# Designing a minibinder against the thioesterase PaaI

The target is hydroxyphenylacetyl-CoA thioesterase PaaI, from Pseudomonadota: MNDVAERVKGLAARDPFVTLLGAQCVEAGPGMAVVRMTVGEQHMNFNGTCHGGVIFSLADTAFGLASNSHGRLAAAIDAHIGFTAPARAGESLTASARELNRSNRIGTYRVDVRRDDDGLVAAFTGTVYITGREHS

The starting binder is 65 residues long: SATLTYEDEFEDDDGTVYLFKFQFSNGDWATLFIVFDDDGNYELVLTLYDKDNNLLSLIYASYRK

Predicted starting complex, target first:
């Protein structure tokens, strides 16, 4: 539904942390969001690869957008990430979030973070508590 | 073999969430979330992962009085 995609992209556009990362939501729908960024010098760790915290933050962004795509406020209560490959300056990263399950109170999401060559950089799982409150 | 730990709980106006984590000797792991409301209804999600964090199984169940 185009209305969902526009609303979710709007959430991303208004998020100061998403702006700080240099990330953009490029696709969204019910229970899904795709967020992309290019790794810059500001994202490096002391070993010269993309900081794991940046990779986590990109995945968390996609997770937050997907989990909040249904119109009710959903708050993260757990997240797990496994790092499988490094990312380097100049590479583009795509975090693709999908809904594994959504009950009345609990939503479970998977996010894969991949490079343009389709190499898996991280596998993220997040759980939200779904409140009774609506997004405005 | 398996190790079960009570990890945390989260409370809001509508109920309480419990989190349990399972770590298996072969490297597989799982999480269990249980939400109870004030009326004794509950929902649970059990999710199983392999050592490489691939999703192996997801089980959802609920009970309403």
């Amino acid at each position: 539904m185009n209305d969902v995609a526009e609303r979710v992209k709007g959430l991303a556009a208004r998020d100061p942390f998403v702006t700080l990362l240099g990330a953009q939501c490029v696709e969204a729908g019910p229970g899904m969001a795709v967020v992309r960024m290019t790794v810059g010098e500001q994202h490096m760790n002391f070993n010269g690869t993309c900081h794991g915290g940046v990779i986590f933050s990109l995945a968390d962004t996609a997770f937050g957008l997907a989990s909040n795509s249904h119109g009710r406020l959903a708050a993260a209560i757990d997240a797990h990430i496994g790092f499988t490959a490094p990312a380097r300056a100049g590479e583009s990263l795509t975090a693709s979030a999908r809904e594994l399950n959504r009950s009345n109170r609990i939503g479970t999401y998977r996010v894969d973070v991949r490079r343009d060559d389709d190499g898996l950089v991280a596998a993220f799982t997040g759980t939200v508590y779904i409140t009774g409150r609506e997004h405005s | 073999s398996a190790t079960l730990t009570y990890e945390d709980e989260f409370e809001d106006d509508d109920g309480t969430v419990y989190l349990f984590k399972f770590q298996f000797s072969n490297g597989d792991w799982a999480t269990l979330f249980i939400v109870f409301d004030d009326d004794g209804n509950y929902e649970l999600v059990l999710t199983l992962y392999d050592k490489d964090n691939n999703l192996l199984s997801l089980i959802y169940a609920s009970y309403r009085k």

The site on PaaI is mostly a face of beta strands. Hydrophobic I77, L100 and I106 and aromatic Y129 share it with D78, H80 and several threonines, while the adjoining loops carry N104, R105 and R133. Below, positions up to 65 are the binder's and higher ones are the target's.

All structures and outcomes here are model predictions, and none has been checked by experiment. The starting binder, which cannot be placed reliably on the target, is the first running best.

1. Swapping L to Y at position 58, in the binder's fifth strand, leaves predicted affinity about the same. The side chain gains a ring and a hydroxyl, but neither version settles into a clear binding mode, so there are no contacts to compare.

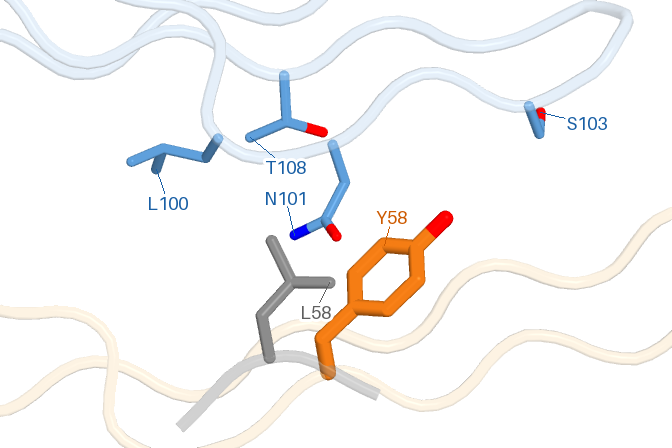
L to Y at position 58, with the old side chain gray, the new one orange and target residues L100, N101, S103 and T108 blue. Throughout, dashed lines are the polar contacts of just the one model drawn; a bond that most other predictions lack is treated as absent in the text.

2. With F to N at position 33, in the third strand, the variant is a poorer predicted binder. Asparagine offers less hydrophobic surface and generally suits strands less well, though without a reliable pose either explanation is a guess.

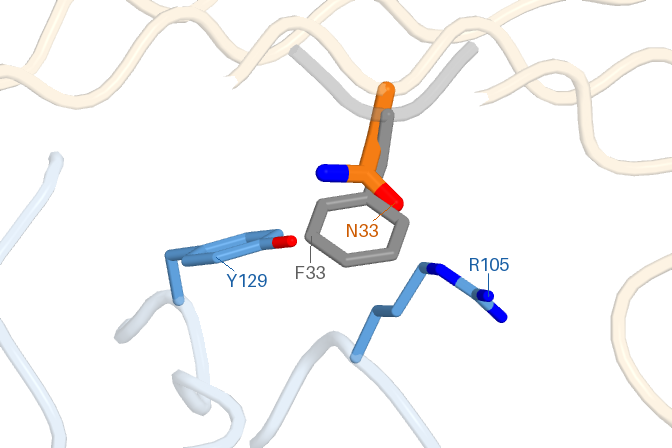
F to N at position 33 with target R105 and Y129, the old binder laid onto the new pose.

3. This variant pairs L to K at position 19, in the second strand, with F to I at position 33, and it ranks about level with the start. Adding a charge and trading a ring for a branched side chain leaves the placement uncertain.

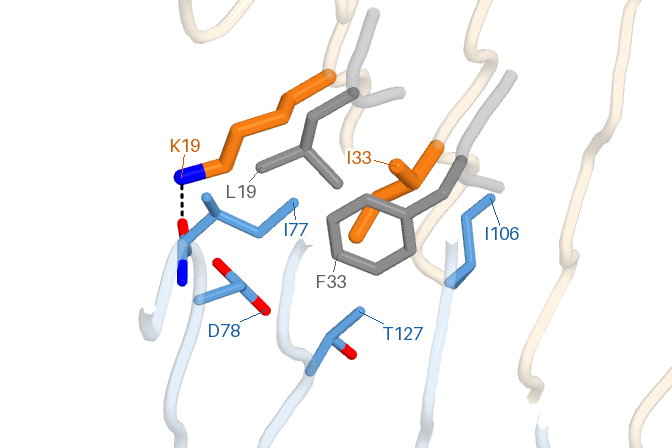
L to K at position 19 and F to I at position 33, with target I77, D78, I106 and T127.

4. Changing D to Q at position 14 makes little difference to predicted binding. A loop loses a negative charge, and the binder still has no defined seat on the target.

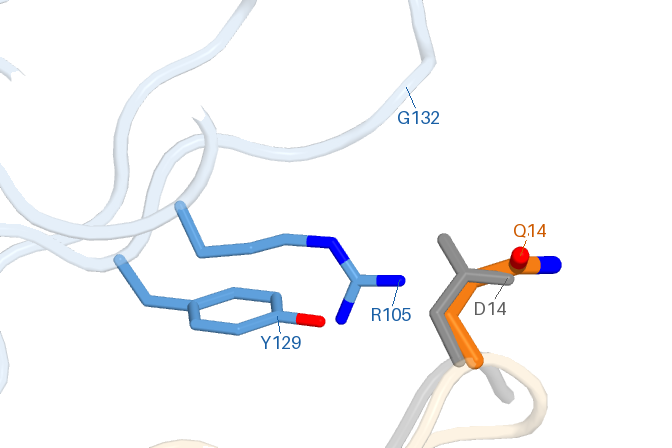
D to Q at position 14, with target R105, Y129 and G132.

5. Together, F to I at position 33 and N to G at position 53 are expected to bind about as well as the start. The first keeps the strand hydrophobic and the second removes a loop's amide side chain, but no dependable interface emerges.

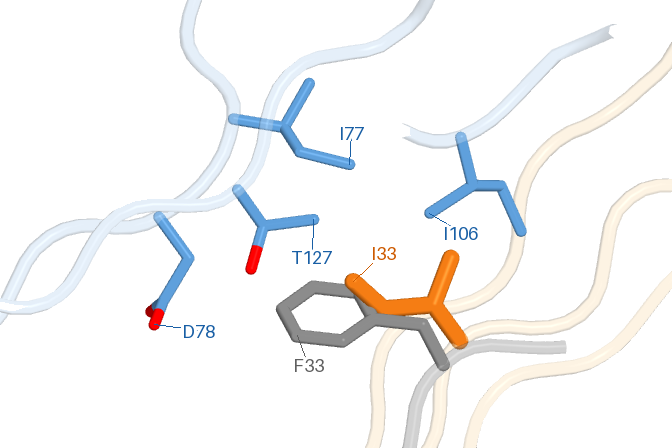
F to I at position 33, with target I77, D78, I106 and T127.

6. Combining D to N at position 14 with Y to D at position 60 leaves the ranking essentially unchanged. On the fifth strand, D60 rests against target N101 and hydrogen bonds to it, while N14 only grazes R105 and Y129. These contacts bring no clear gain, and the start remains the running best.

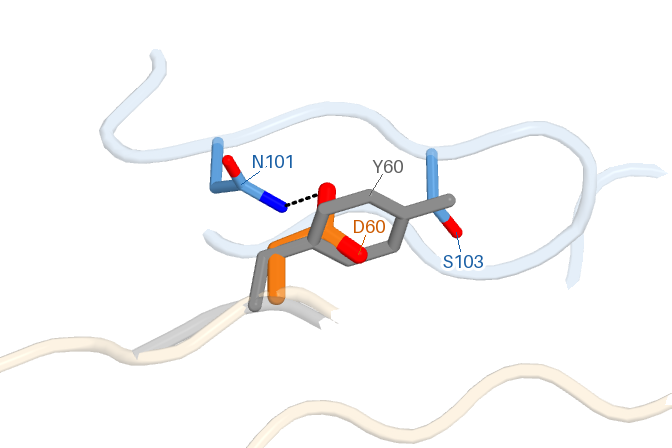
Y to D at position 60, with target N101 and S103.

7. Two second-strand swaps, G to Y at position 15 and L to K at position 19, give a better predicted binder. Y15 lies against target R105, and K19 forms a salt bridge with D78. Both make chemical sense: an aromatic ring gives arginine a broad surface that glycine lacks, and lysine complements an acid as leucine cannot. This variant cannot divide the credit, and both swaps enter the running best.

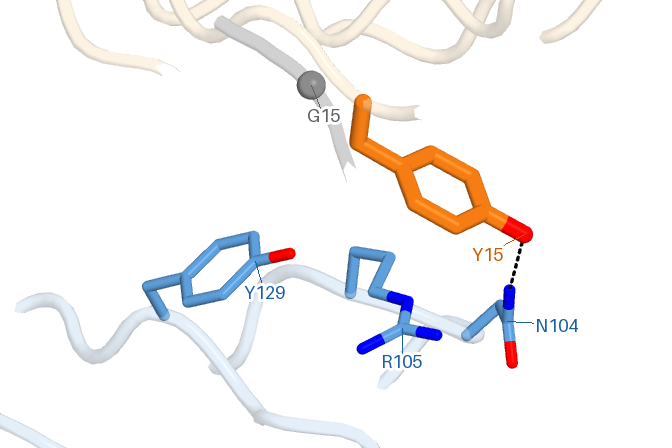
G to Y at position 15, with target N104, R105 and Y129.

8. Predicted affinity holds roughly steady with L to N at position 58. Leucine touches target L100, N101 and T108; asparagine keeps L100 and T108, and binder E43 picks up a contact with N104. The position apparently tolerates a polar side chain, but the running best keeps L58.

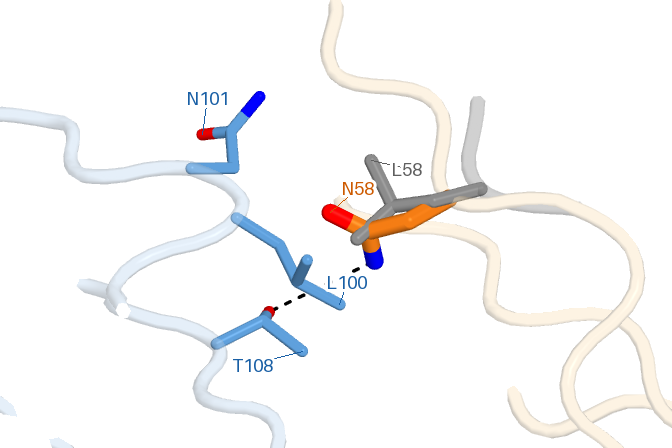
L to N at position 58, with target L100, N101 and T108.

9. After swapping T to I at position 31, in the third strand, the binder is predicted to bind far more tightly. Both side chains merely brush target D78 and H80, so direct contacts do not explain the size of the gain. Elsewhere, binder L55 now meets T125. Replacing a hydroxyl with hydrocarbon may firm up the binder's sheet or help seat neighbouring side chains. I31 joins the running best.

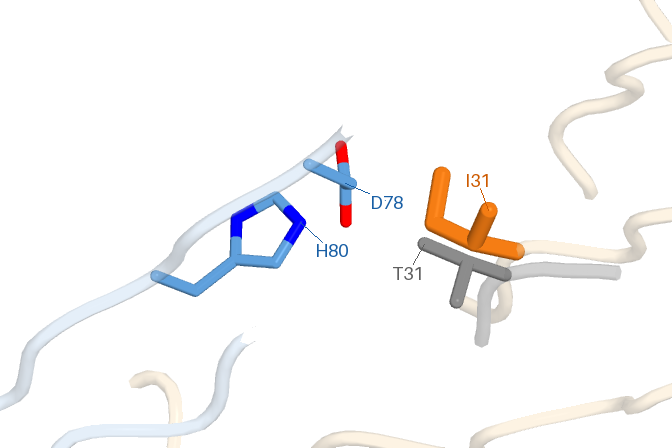
T to I at position 31, with target D78 and H80.

10. With Y to E at position 15, predicted affinity is far lower. Glutamate stays against target R105 and forms a salt bridge with it, but tyrosine's hydrogen bond to N104 disappears, as does the bridge from binder D12 to R105. The new acid may simply compete for an arginine that already has a partner, while giving up the ring.

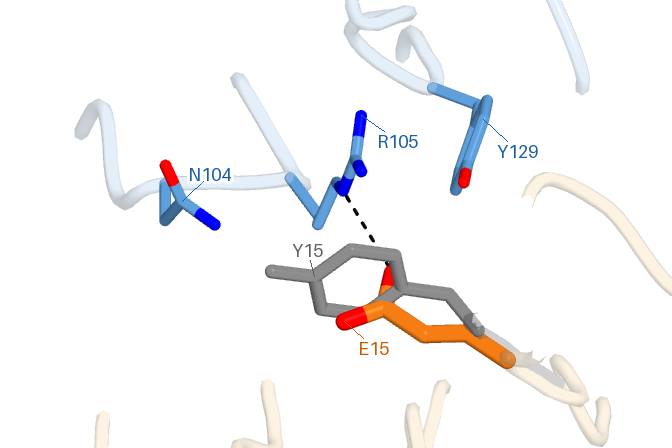
Y to E at position 15, with target N104, R105 and Y129.

11. The variant carrying K to Y at position 19 and F to L at position 33 ranks far worse. Y19 contacts target I77 and D78, with a hydrogen bond to D78 replacing the salt bridge. L33 keeps I77 and reaches I106, but loses phenylalanine's contacts with D78 and T127. Farther off, binder Y49, N53 and L55 lose their respective links to H80, the I81 backbone and T125. New contacts, including a bridge from binder K21 to D78, evidently fail to compensate. Neither swap can be blamed alone, and both are dropped.

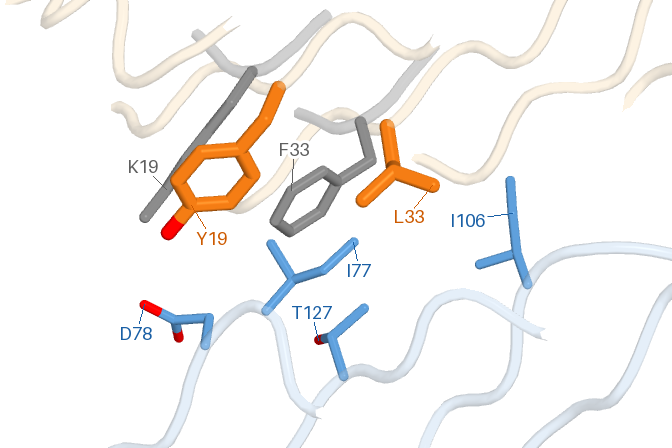
K to Y at position 19 and F to L at position 33, with target I77, D78, I106 and T127.

12. Swapping N to M at position 54, in a loop, is expected to make a stronger binder. Asparagine has no lasting contact with the target, whereas methionine reaches A123. Its longer, flexible, nonpolar side chain probably covers a small hydrophobic patch that was going unused. M54 is carried forward.

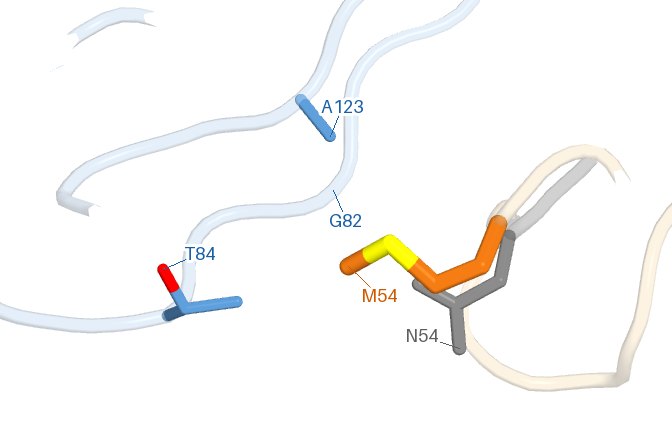
N to M at position 54, with target G82, T84 and A123.

13. With F to I at position 10, in the first strand, the variant is predicted to bind more weakly. Phenylalanine spans target I77 and Y129, while isoleucine keeps only I77. The ring's reach, or its pairing with another aromatic, seems to matter beyond simple hydrophobicity, and F10 stays.

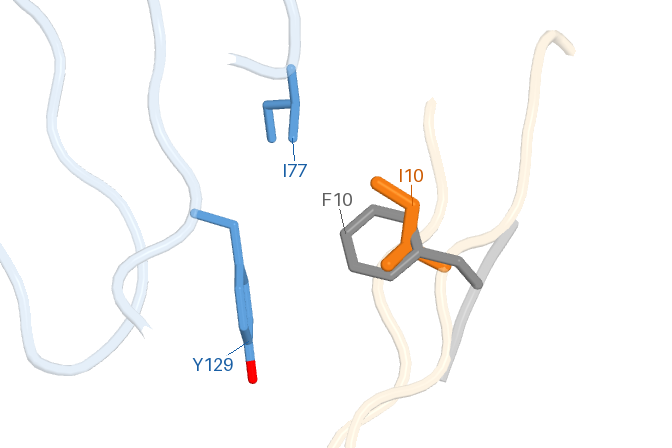
F to I at position 10, with target I77 and Y129.

14. Changing Y to D at position 15 yields a poorer predicted binder. Aspartate forms a salt bridge with target R105 and a hydrogen bond to Y129, and binder E43 gains contact with N104. As with glutamate, however, the hydrogen bond from position 15 to N104 and the bridge from D12 to R105 are lost. The new polar contacts appear to be worth less than those they displace.

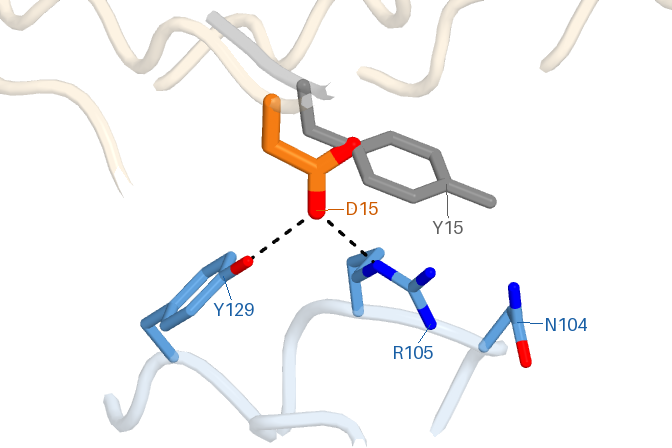
Y to D at position 15, with target N104, R105 and Y129.

15. The swap of L to Y at position 58, now on the current running best, ranks about the same. Tyrosine stays against target L100 and hydrogen bonds to its backbone but gives up N101 and T108, while binder M54 adds a contact with T84. The trade looks even, and L58 remains.

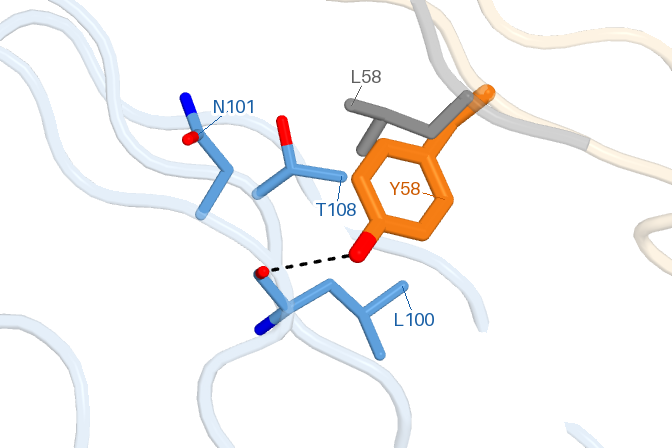
L to Y at position 58, with target L100, N101 and T108.

16. Predicted affinity hardly moves with Y to Q at position 60. Glutamine retains tyrosine's contact with target N101 and loses the one with S103, as binder E43 settles against R105. The ring seems dispensable here, though the swap is not kept.

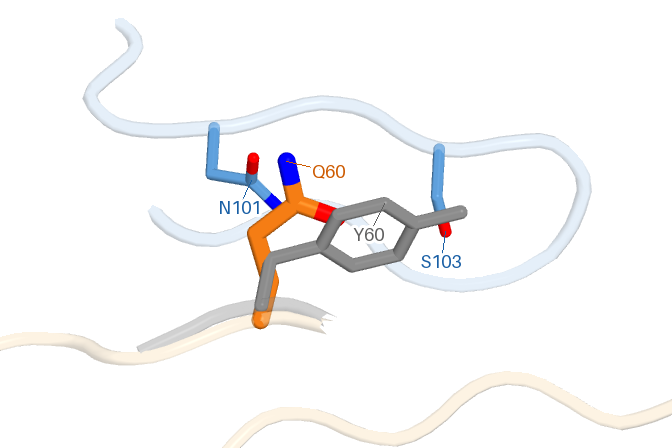
Y to Q at position 60, with target N101 and S103.

17. The variant with Y to G at position 15 is expected to be a weaker binder. Glycine loses the hydrogen bond to target N104 and only skims R105. Binder D12 also loses its salt bridge to R133, and E43 its hydrogen bond to the R105 backbone, though the D14 backbone gains one to R105. This reversal isolates Y15 and suggests that it helps both directly and by steadying nearby contacts.

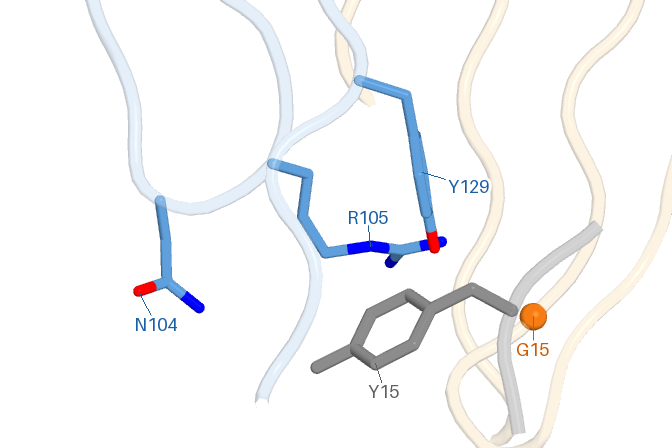
Y to G at position 15, with target N104, R105 and Y129.

The best design overall is variant 12, which ranks far better than the start and has a confidently predicted interface. It carries G to Y at position 15, L to K at position 19, T to I at position 31 and N to M at position 54.

Its sequence is: SATLTYEDEFEDDDYTVYKFKFQFSNGDWAILFIVFDDDGNYELVLTLYDKDNMLLSLIYASYRK

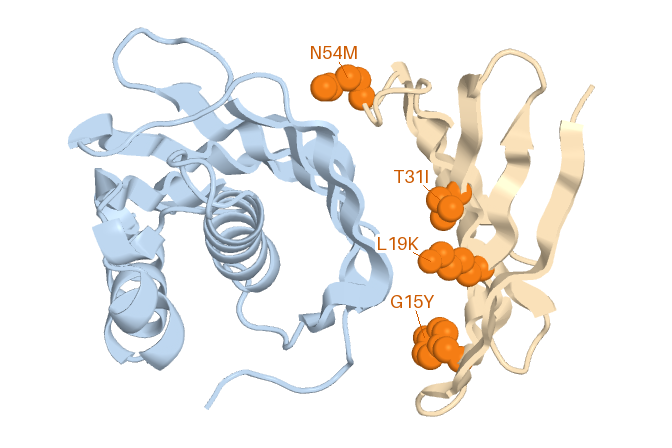
The final complex, with the target pale blue, the binder pale orange and the side chains that differ from the start as orange spheres.

The predictions favor a binder sheet that lays aromatic side chains across PaaI's strands and gives its charges well-placed partners. Binder F10 and F33 meet target I77, W29 and Y49 meet H80, and K19 pairs with D78, although K19 is never varied alone. At the target's loops, Y15 engages N104 and R105, D12 bridges to R105 and R133, and E43 supplies hydrogen bonds. Nonpolar side chains are favored at binder position 54, where methionine reaches A123, and at 31, where isoleucine brings a large gain with little direct contact. Positions 58 and 60 touch the target but tolerate the swaps tried.

The predictions argue against an acid or glycine at position 15, against trading the ring at 10 for isoleucine, and against replacing K19 and F33 together with tyrosine and leucine. On this surface, a new salt bridge has to be weighed against the contacts it displaces.